Designing a minibinder against a bacterial DinB family protein

The target is a bacterial DinB family protein, or possibly one domain of it, with this sequence: MPENGSTLAVFYENWLNYQNLLIKAIAPLSSEQLTQRADPRLRSIDTIMRHIIGARARWFYLMMGIGGEEFANLGGWDRRDAPERSAAELVHGLEKTWSVMYEAISSWTEEDWHITYQNDPGDEPETLTRQWIIWHLIEHDIHHGGEVSLTLGMHGLQAPDL

Its binding site combines a helical surface, rich in aromatic and hydrophobic side chains, with an arginine-rich loop and an acidic loop.

The starting design is a minibinder of 88 residues: MKEANKVIFKVVKEKQDSGSEEWEKEAIAEIKKYAKEQGFDKKQRRIAAKKAMVDVSATKNTGDSEKAIKLFKNMVSDDDDDDDFLDF

At the start, the binder's helices 3 and 4 cover target Y61 and L62. Helices 2 and 3 meet the acidic loop around target D120, and the binder's tail runs past target R80 toward R58, W59 and H136. All structures and binding outcomes here come from computer prediction, and none is measured in a laboratory. Each mutant is made from, and compared with, the baseline, which is the best design so far.

1. What happens with K to Y at position 73 and F to N at position 85? Computed binding goes down sharply. In the baseline, binder K73 in helix 4 only grazes target R79, while binder F85 in the tail rests against target M63 and N119. The mutant cannot be placed reliably. Losing the aromatic packing may matter, but the two effects cannot be separated.

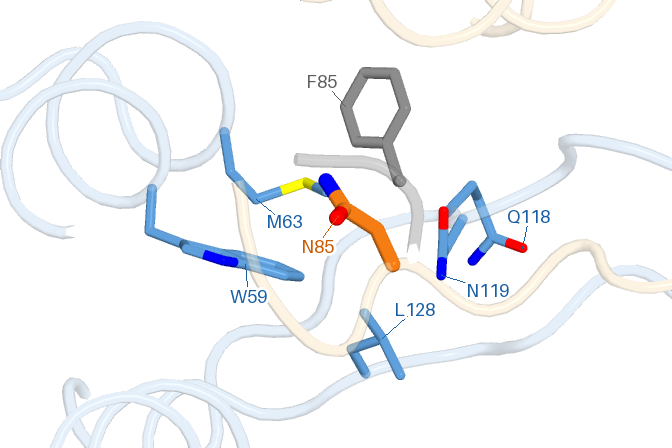
F to N at position 85, overlaid on the baseline pose near target M63 and N119, with the old side chain gray, the new one orange and target residues blue. In every panel, a dashed line is a polar contact in that particular model; the description keeps to bonds found in a majority of the models.

2. How does the binder fare with F to H at position 72 and K to E at position 73? The pair is predicted to weaken binding. Binder F72 in helix 4 lies against target Y61, L62 and A72, a nonpolar patch that probably suits histidine less well. No dependable pose emerges, and the neighboring charge reversal may also contribute.

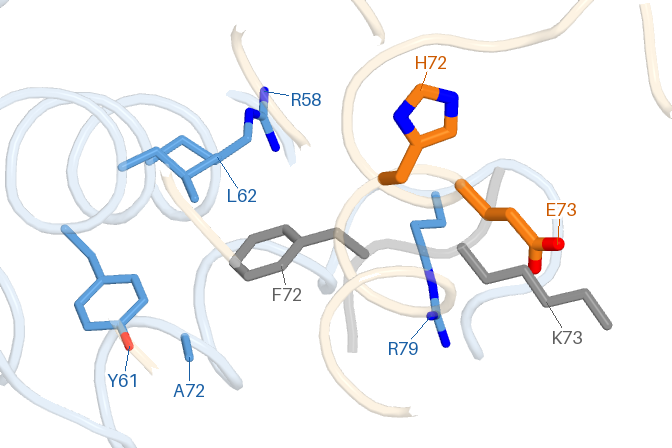
F to H at position 72 and K to E at position 73, overlaid on the baseline pose near target Y61, L62, A72 and R79.

3. What does M to Y at position 75 do? Computed binding stays about level, and the change is not kept. Binder M75 in helix 4 contacts target R58 and R79. Tyrosine retains these, adds target L62, G75 and G76, and hydrogen-bonds to the target backbone at A72, G75 and G76. However, the backbone of binder L71 loses its hydrogen bond to target R79, so gains and losses may cancel.

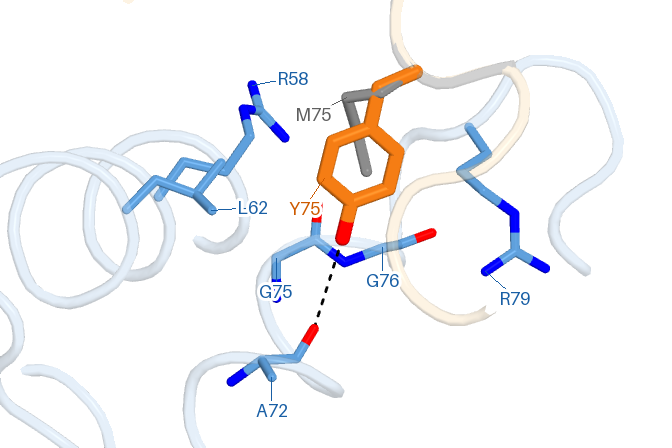
M to Y at position 75, with target R58, L62, A72, G75, G76 and R79.

4. What follows from K to H at position 67? The change is predicted to be harmless but offers no gain, so the baseline stands. Binder K67 in helix 4 forms a salt bridge with target E69, whereas histidine finds no lasting partner. Some binder contacts with target Y61 and R79 also disappear. The salt bridge appears dispensable.

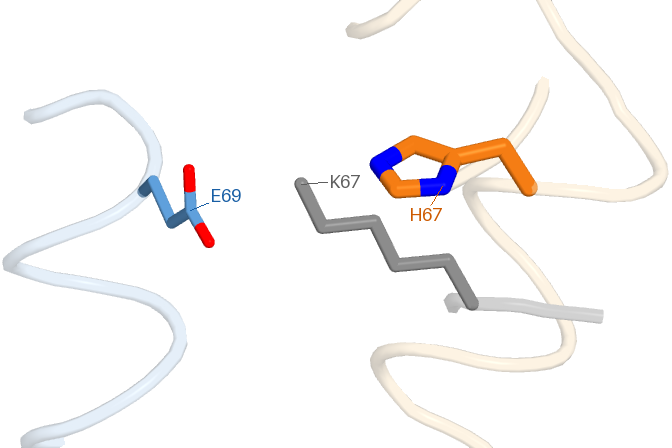
K to H at position 67, with target E69.

5. How does M to N at position 53 affect the design? The modelled interface deteriorates badly. Binder M53 in helix 3 lies along target N119, D120 and P121, where a strand leads into the acidic loop. With asparagine there is no trustworthy pose, perhaps because the shorter side chain cannot reach this segment.

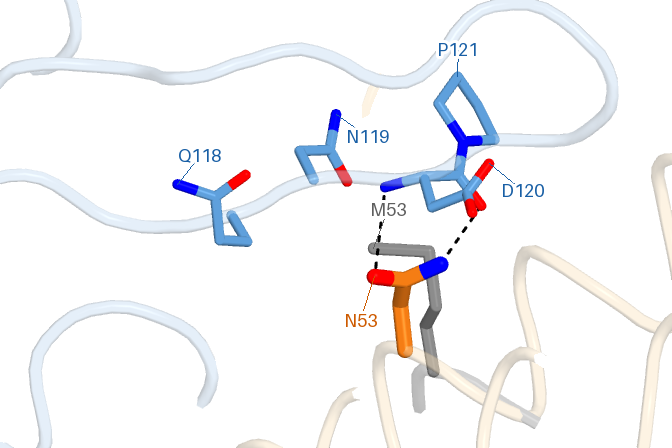
M to N at position 53, with target Q118, N119, D120 and P121.

6. What about M to Q at position 53? This is predicted to strengthen binding greatly, and the mutant becomes the baseline. Where methionine only packed, glutamine hydrogen-bonds to target N119 and the backbone of D120, while still lying against N119. It probably succeeds by combining methionine's reach with an amide that asparagine holds too close to the helix. The binder also shifts: its K42 pairs with target D123, its V54 meets target L62, and its L71 meets target Y61. A few contacts are given up, including that of binder A49 with target P121.

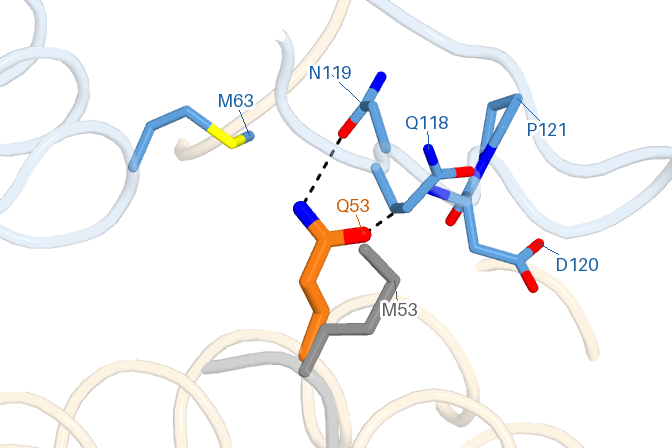
M to Q at position 53, with target M63, Q118, N119, D120 and P121.

7. What comes of K to A at position 50 with F to W at position 85? The combination is predicted to be very harmful. Binder K50 in helix 3 brushes target D120 and P121, which alanine does not. Binder F85 has no stable partner in this baseline, and tryptophan only skims target R58. The pose moves, and binder Q53 loses its packing against target N119. Removing a positive charge beside the acidic loop may contribute, though neither change is tested alone.

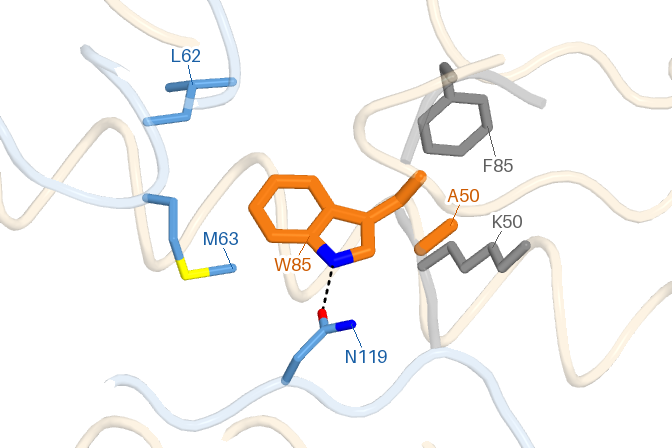
K to A at position 50 and F to W at position 85, with the old binder overlaid on the new pose near target L62, M63 and N119.

8. What is the effect of N to V at position 61 and F to S at position 88? Computed binding falls steeply, leaving no reliable pose. Binder N61 in helix 3 sits against target Y61 and hydrogen-bonds to its backbone, a bond that valine's side chain cannot make. Binder F88, at the tail's end, has no consistent contact in this baseline, but its replacement could still share the blame.

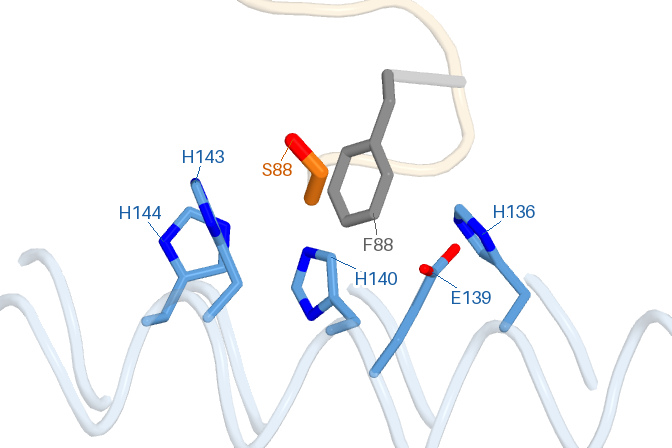
F to S at position 88, overlaid on the baseline pose near target H136, E139, H140, H143 and H144.

9. How does the design respond to D to N at position 87? The change is predicted to weaken binding severely. Binder D87 in the tail makes only glancing contact with target W59 here, and asparagine makes none that persists. These contacts do not explain so large a loss, although the similar shapes of the two side chains suggest that the negative charge matters.

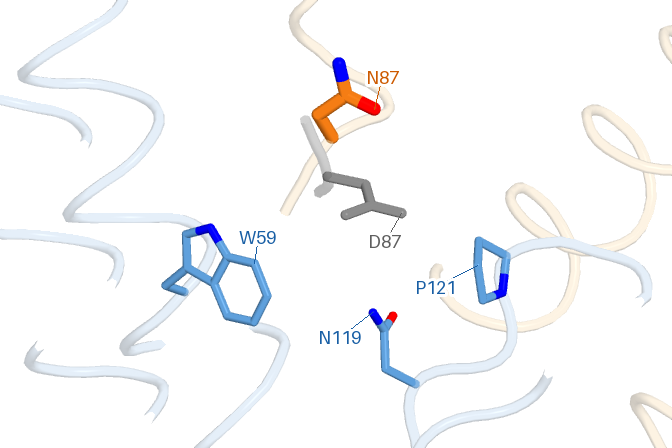
D to N at position 87, with target W59, N119 and P121.

10. What do R to K at position 46 and K to A at position 73 do together? The modelled interface deteriorates greatly. Binder R46 in helix 3 hydrogen-bonds to the backbone of target P121 and contacts G122, while lysine scarcely reaches P121. Binder position 73 loses the backbone hydrogen bond it now makes to target R79. New contacts form around target Y61 and G65, but the salt bridge to target D123 goes. Charge alone may not replace arginine, though the paired change leaves this uncertain.

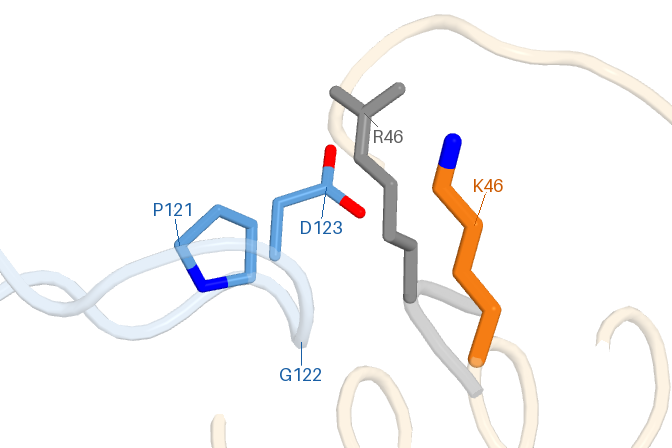
R to K at position 46, with target P121, G122 and D123.

11. Where do A to K at position 49 and A to M at position 58 lead? Computed binding goes far down. Both alanines lie in binder helix 3, with A49 just touching target D120 and G122, and A58 just touching target L62. The mutant has no credible placement, possibly because one or both larger side chains crowd the target.

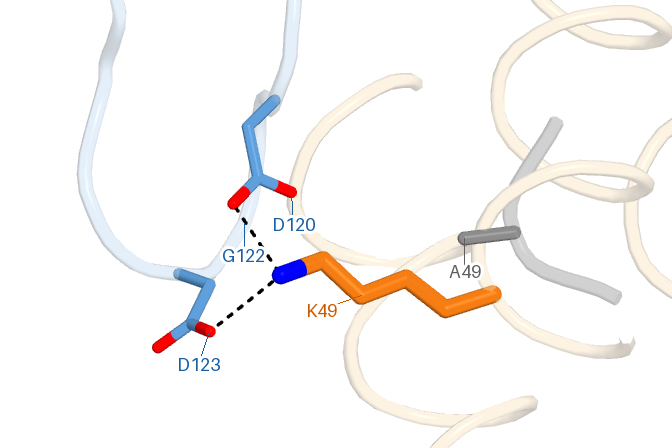
A to K at position 49, with target D120, G122 and D123.

12. What results from K to P at position 32 and N to Y at position 61? These changes are predicted to be highly harmful, and the pose becomes uncertain. Proline removes the salt bridge from binder K32 to target D120 and may distort helix 2. Tyrosine puts a bulky ring where binder N61 bonds to the target backbone. Either could account for the result.

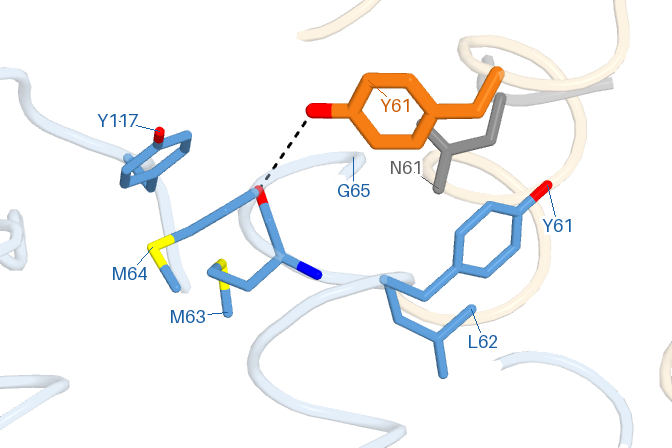
N to Y at binder position 61, with target Y61, L62, M63, M64, G65 and Y117.

13. How do A to E at position 49 and A to V at position 58 turn out? The modelled interface deteriorates sharply, and the alanines' light contacts give way to an unreliable pose. Glutamate may repel target D120, and valine may fit poorly beside target L62. Since mutants with either charge at position 49 lose ground, crowding at one or both positions is a plausible shared cause.

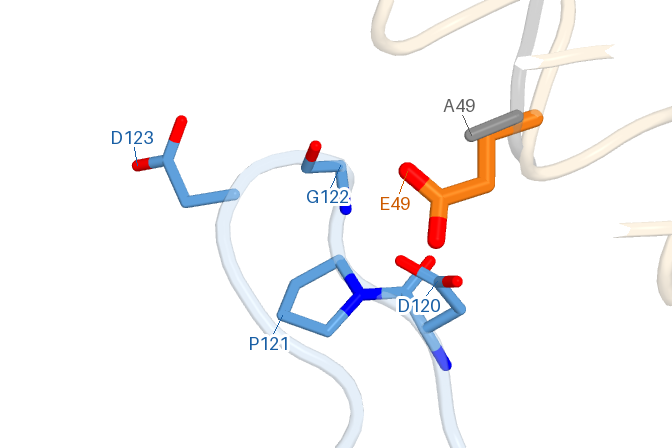
A to E at position 49, overlaid on the baseline pose near target D120, P121, G122 and D123.

14. What does K to S at position 73 do by itself? It is predicted to weaken binding. The backbone hydrogen bond from binder K73 to target R79 disappears. Elsewhere, binder K67 regains target E69, but binder K42, L71 and M75 lose contacts with target D123, Y61 and L62, respectively. Serine has the same backbone atoms, so the effect is probably indirect, perhaps through a less stable helix 4.

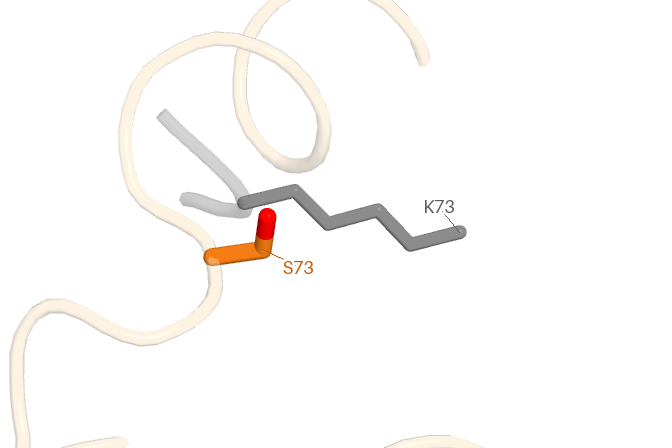
K to S at position 73, with no target residue near enough to be drawn.

15. What happens with L to Q at position 71 and F to W at position 85? The modelled interface improves, and both changes enter the baseline. In helix 4, glutamine keeps leucine's packing against target Y61 and A72 and adds a hydrogen bond to Y61. Unlike the unengaged phenylalanine, tryptophan settles against target R43, T47, H51 and D78, bonding to the backbone of D78. Binder N74 also bonds to the backbone of target N73, and binder D82 pairs with target R80. Neither change earns sole credit, and mutant 7 suggests that the tryptophan's fit depends on context.

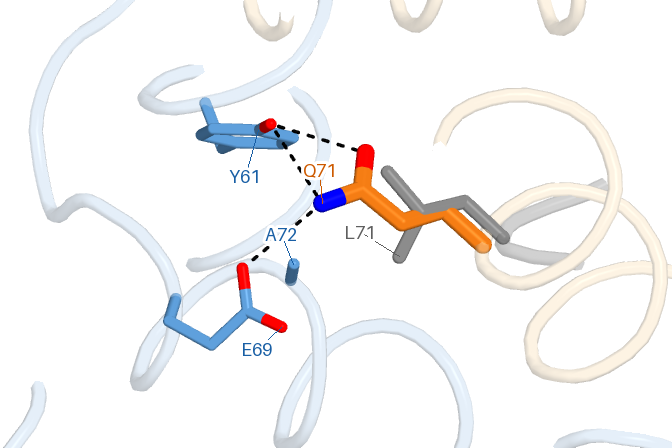
L to Q at position 71, with target Y61, E69 and A72.

16. How does the binder fare with M to I at position 75 and D to M at position 87? Computed binding drops heavily, with no dependable pose. Binder M75 now nestles among target R58, Y61, L62 and A72, where isoleucine, branched near the backbone, may fit poorly. Binder D87 now hydrogen-bonds to target W59, H136 and H140, a network methionine is unlikely to sustain. The two effects are not separated.

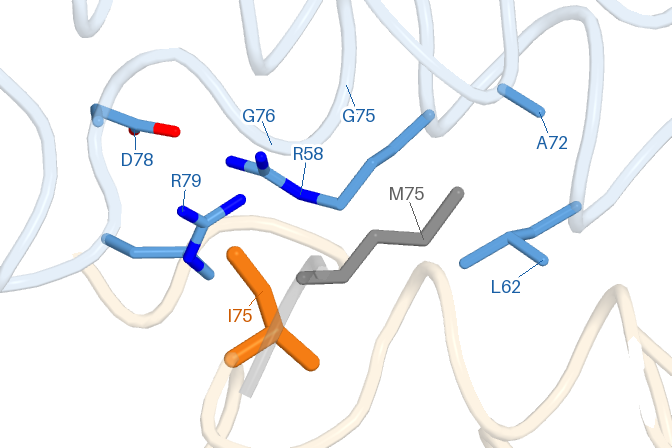
M to I at position 75, with target R58, L62, A72 and R79 among the surrounding residues.

The best design is mutant 15, which carries M to Q at position 53, L to Q at position 71 and F to W at position 85. Its interface is modelled with confidence, and its predicted binding is far stronger than at the start. Its sequence is: MKEANKVIFKVVKEKQDSGSEEWEKEAIAEIKKYAKEQGFDKKQRRIAAKKAQVDVSATKNTGDSEKAIKQFKNMVSDDDDDDDWLDF

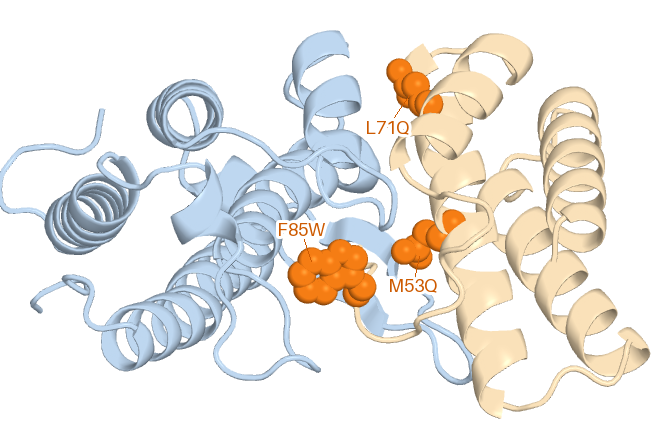
The final complex, with the target pale blue, the binder pale orange and side chains that differ from the start as orange spheres.

The predictions most clearly favor glutamine at binder position 53, long and polar enough to bond with target N119 and the backbone of D120. Beside that acidic loop, they support keeping binder K32 and R46. Around target Y61 and L62, the favored design combines nonpolar packing from binder V54 and M75 with hydrogen bonds from binder S57, N61 and Q71. In the tail, it places binder D82 by target R43 and R80, binder W85 against target H51 and D78, and an acidic binder D87 by target W59, H136 and H140. Binder Q71 and W85 are supported only as a pair.

The predictions argue against shortening binder position 53, neutralizing D87 or replacing K73. Less certainly, because the changes come in pairs, they disfavor enlarging binder A49 and A58 or replacing N61 and F72. Extra contacts alone, as with tyrosine at position 75, need not raise computed binding.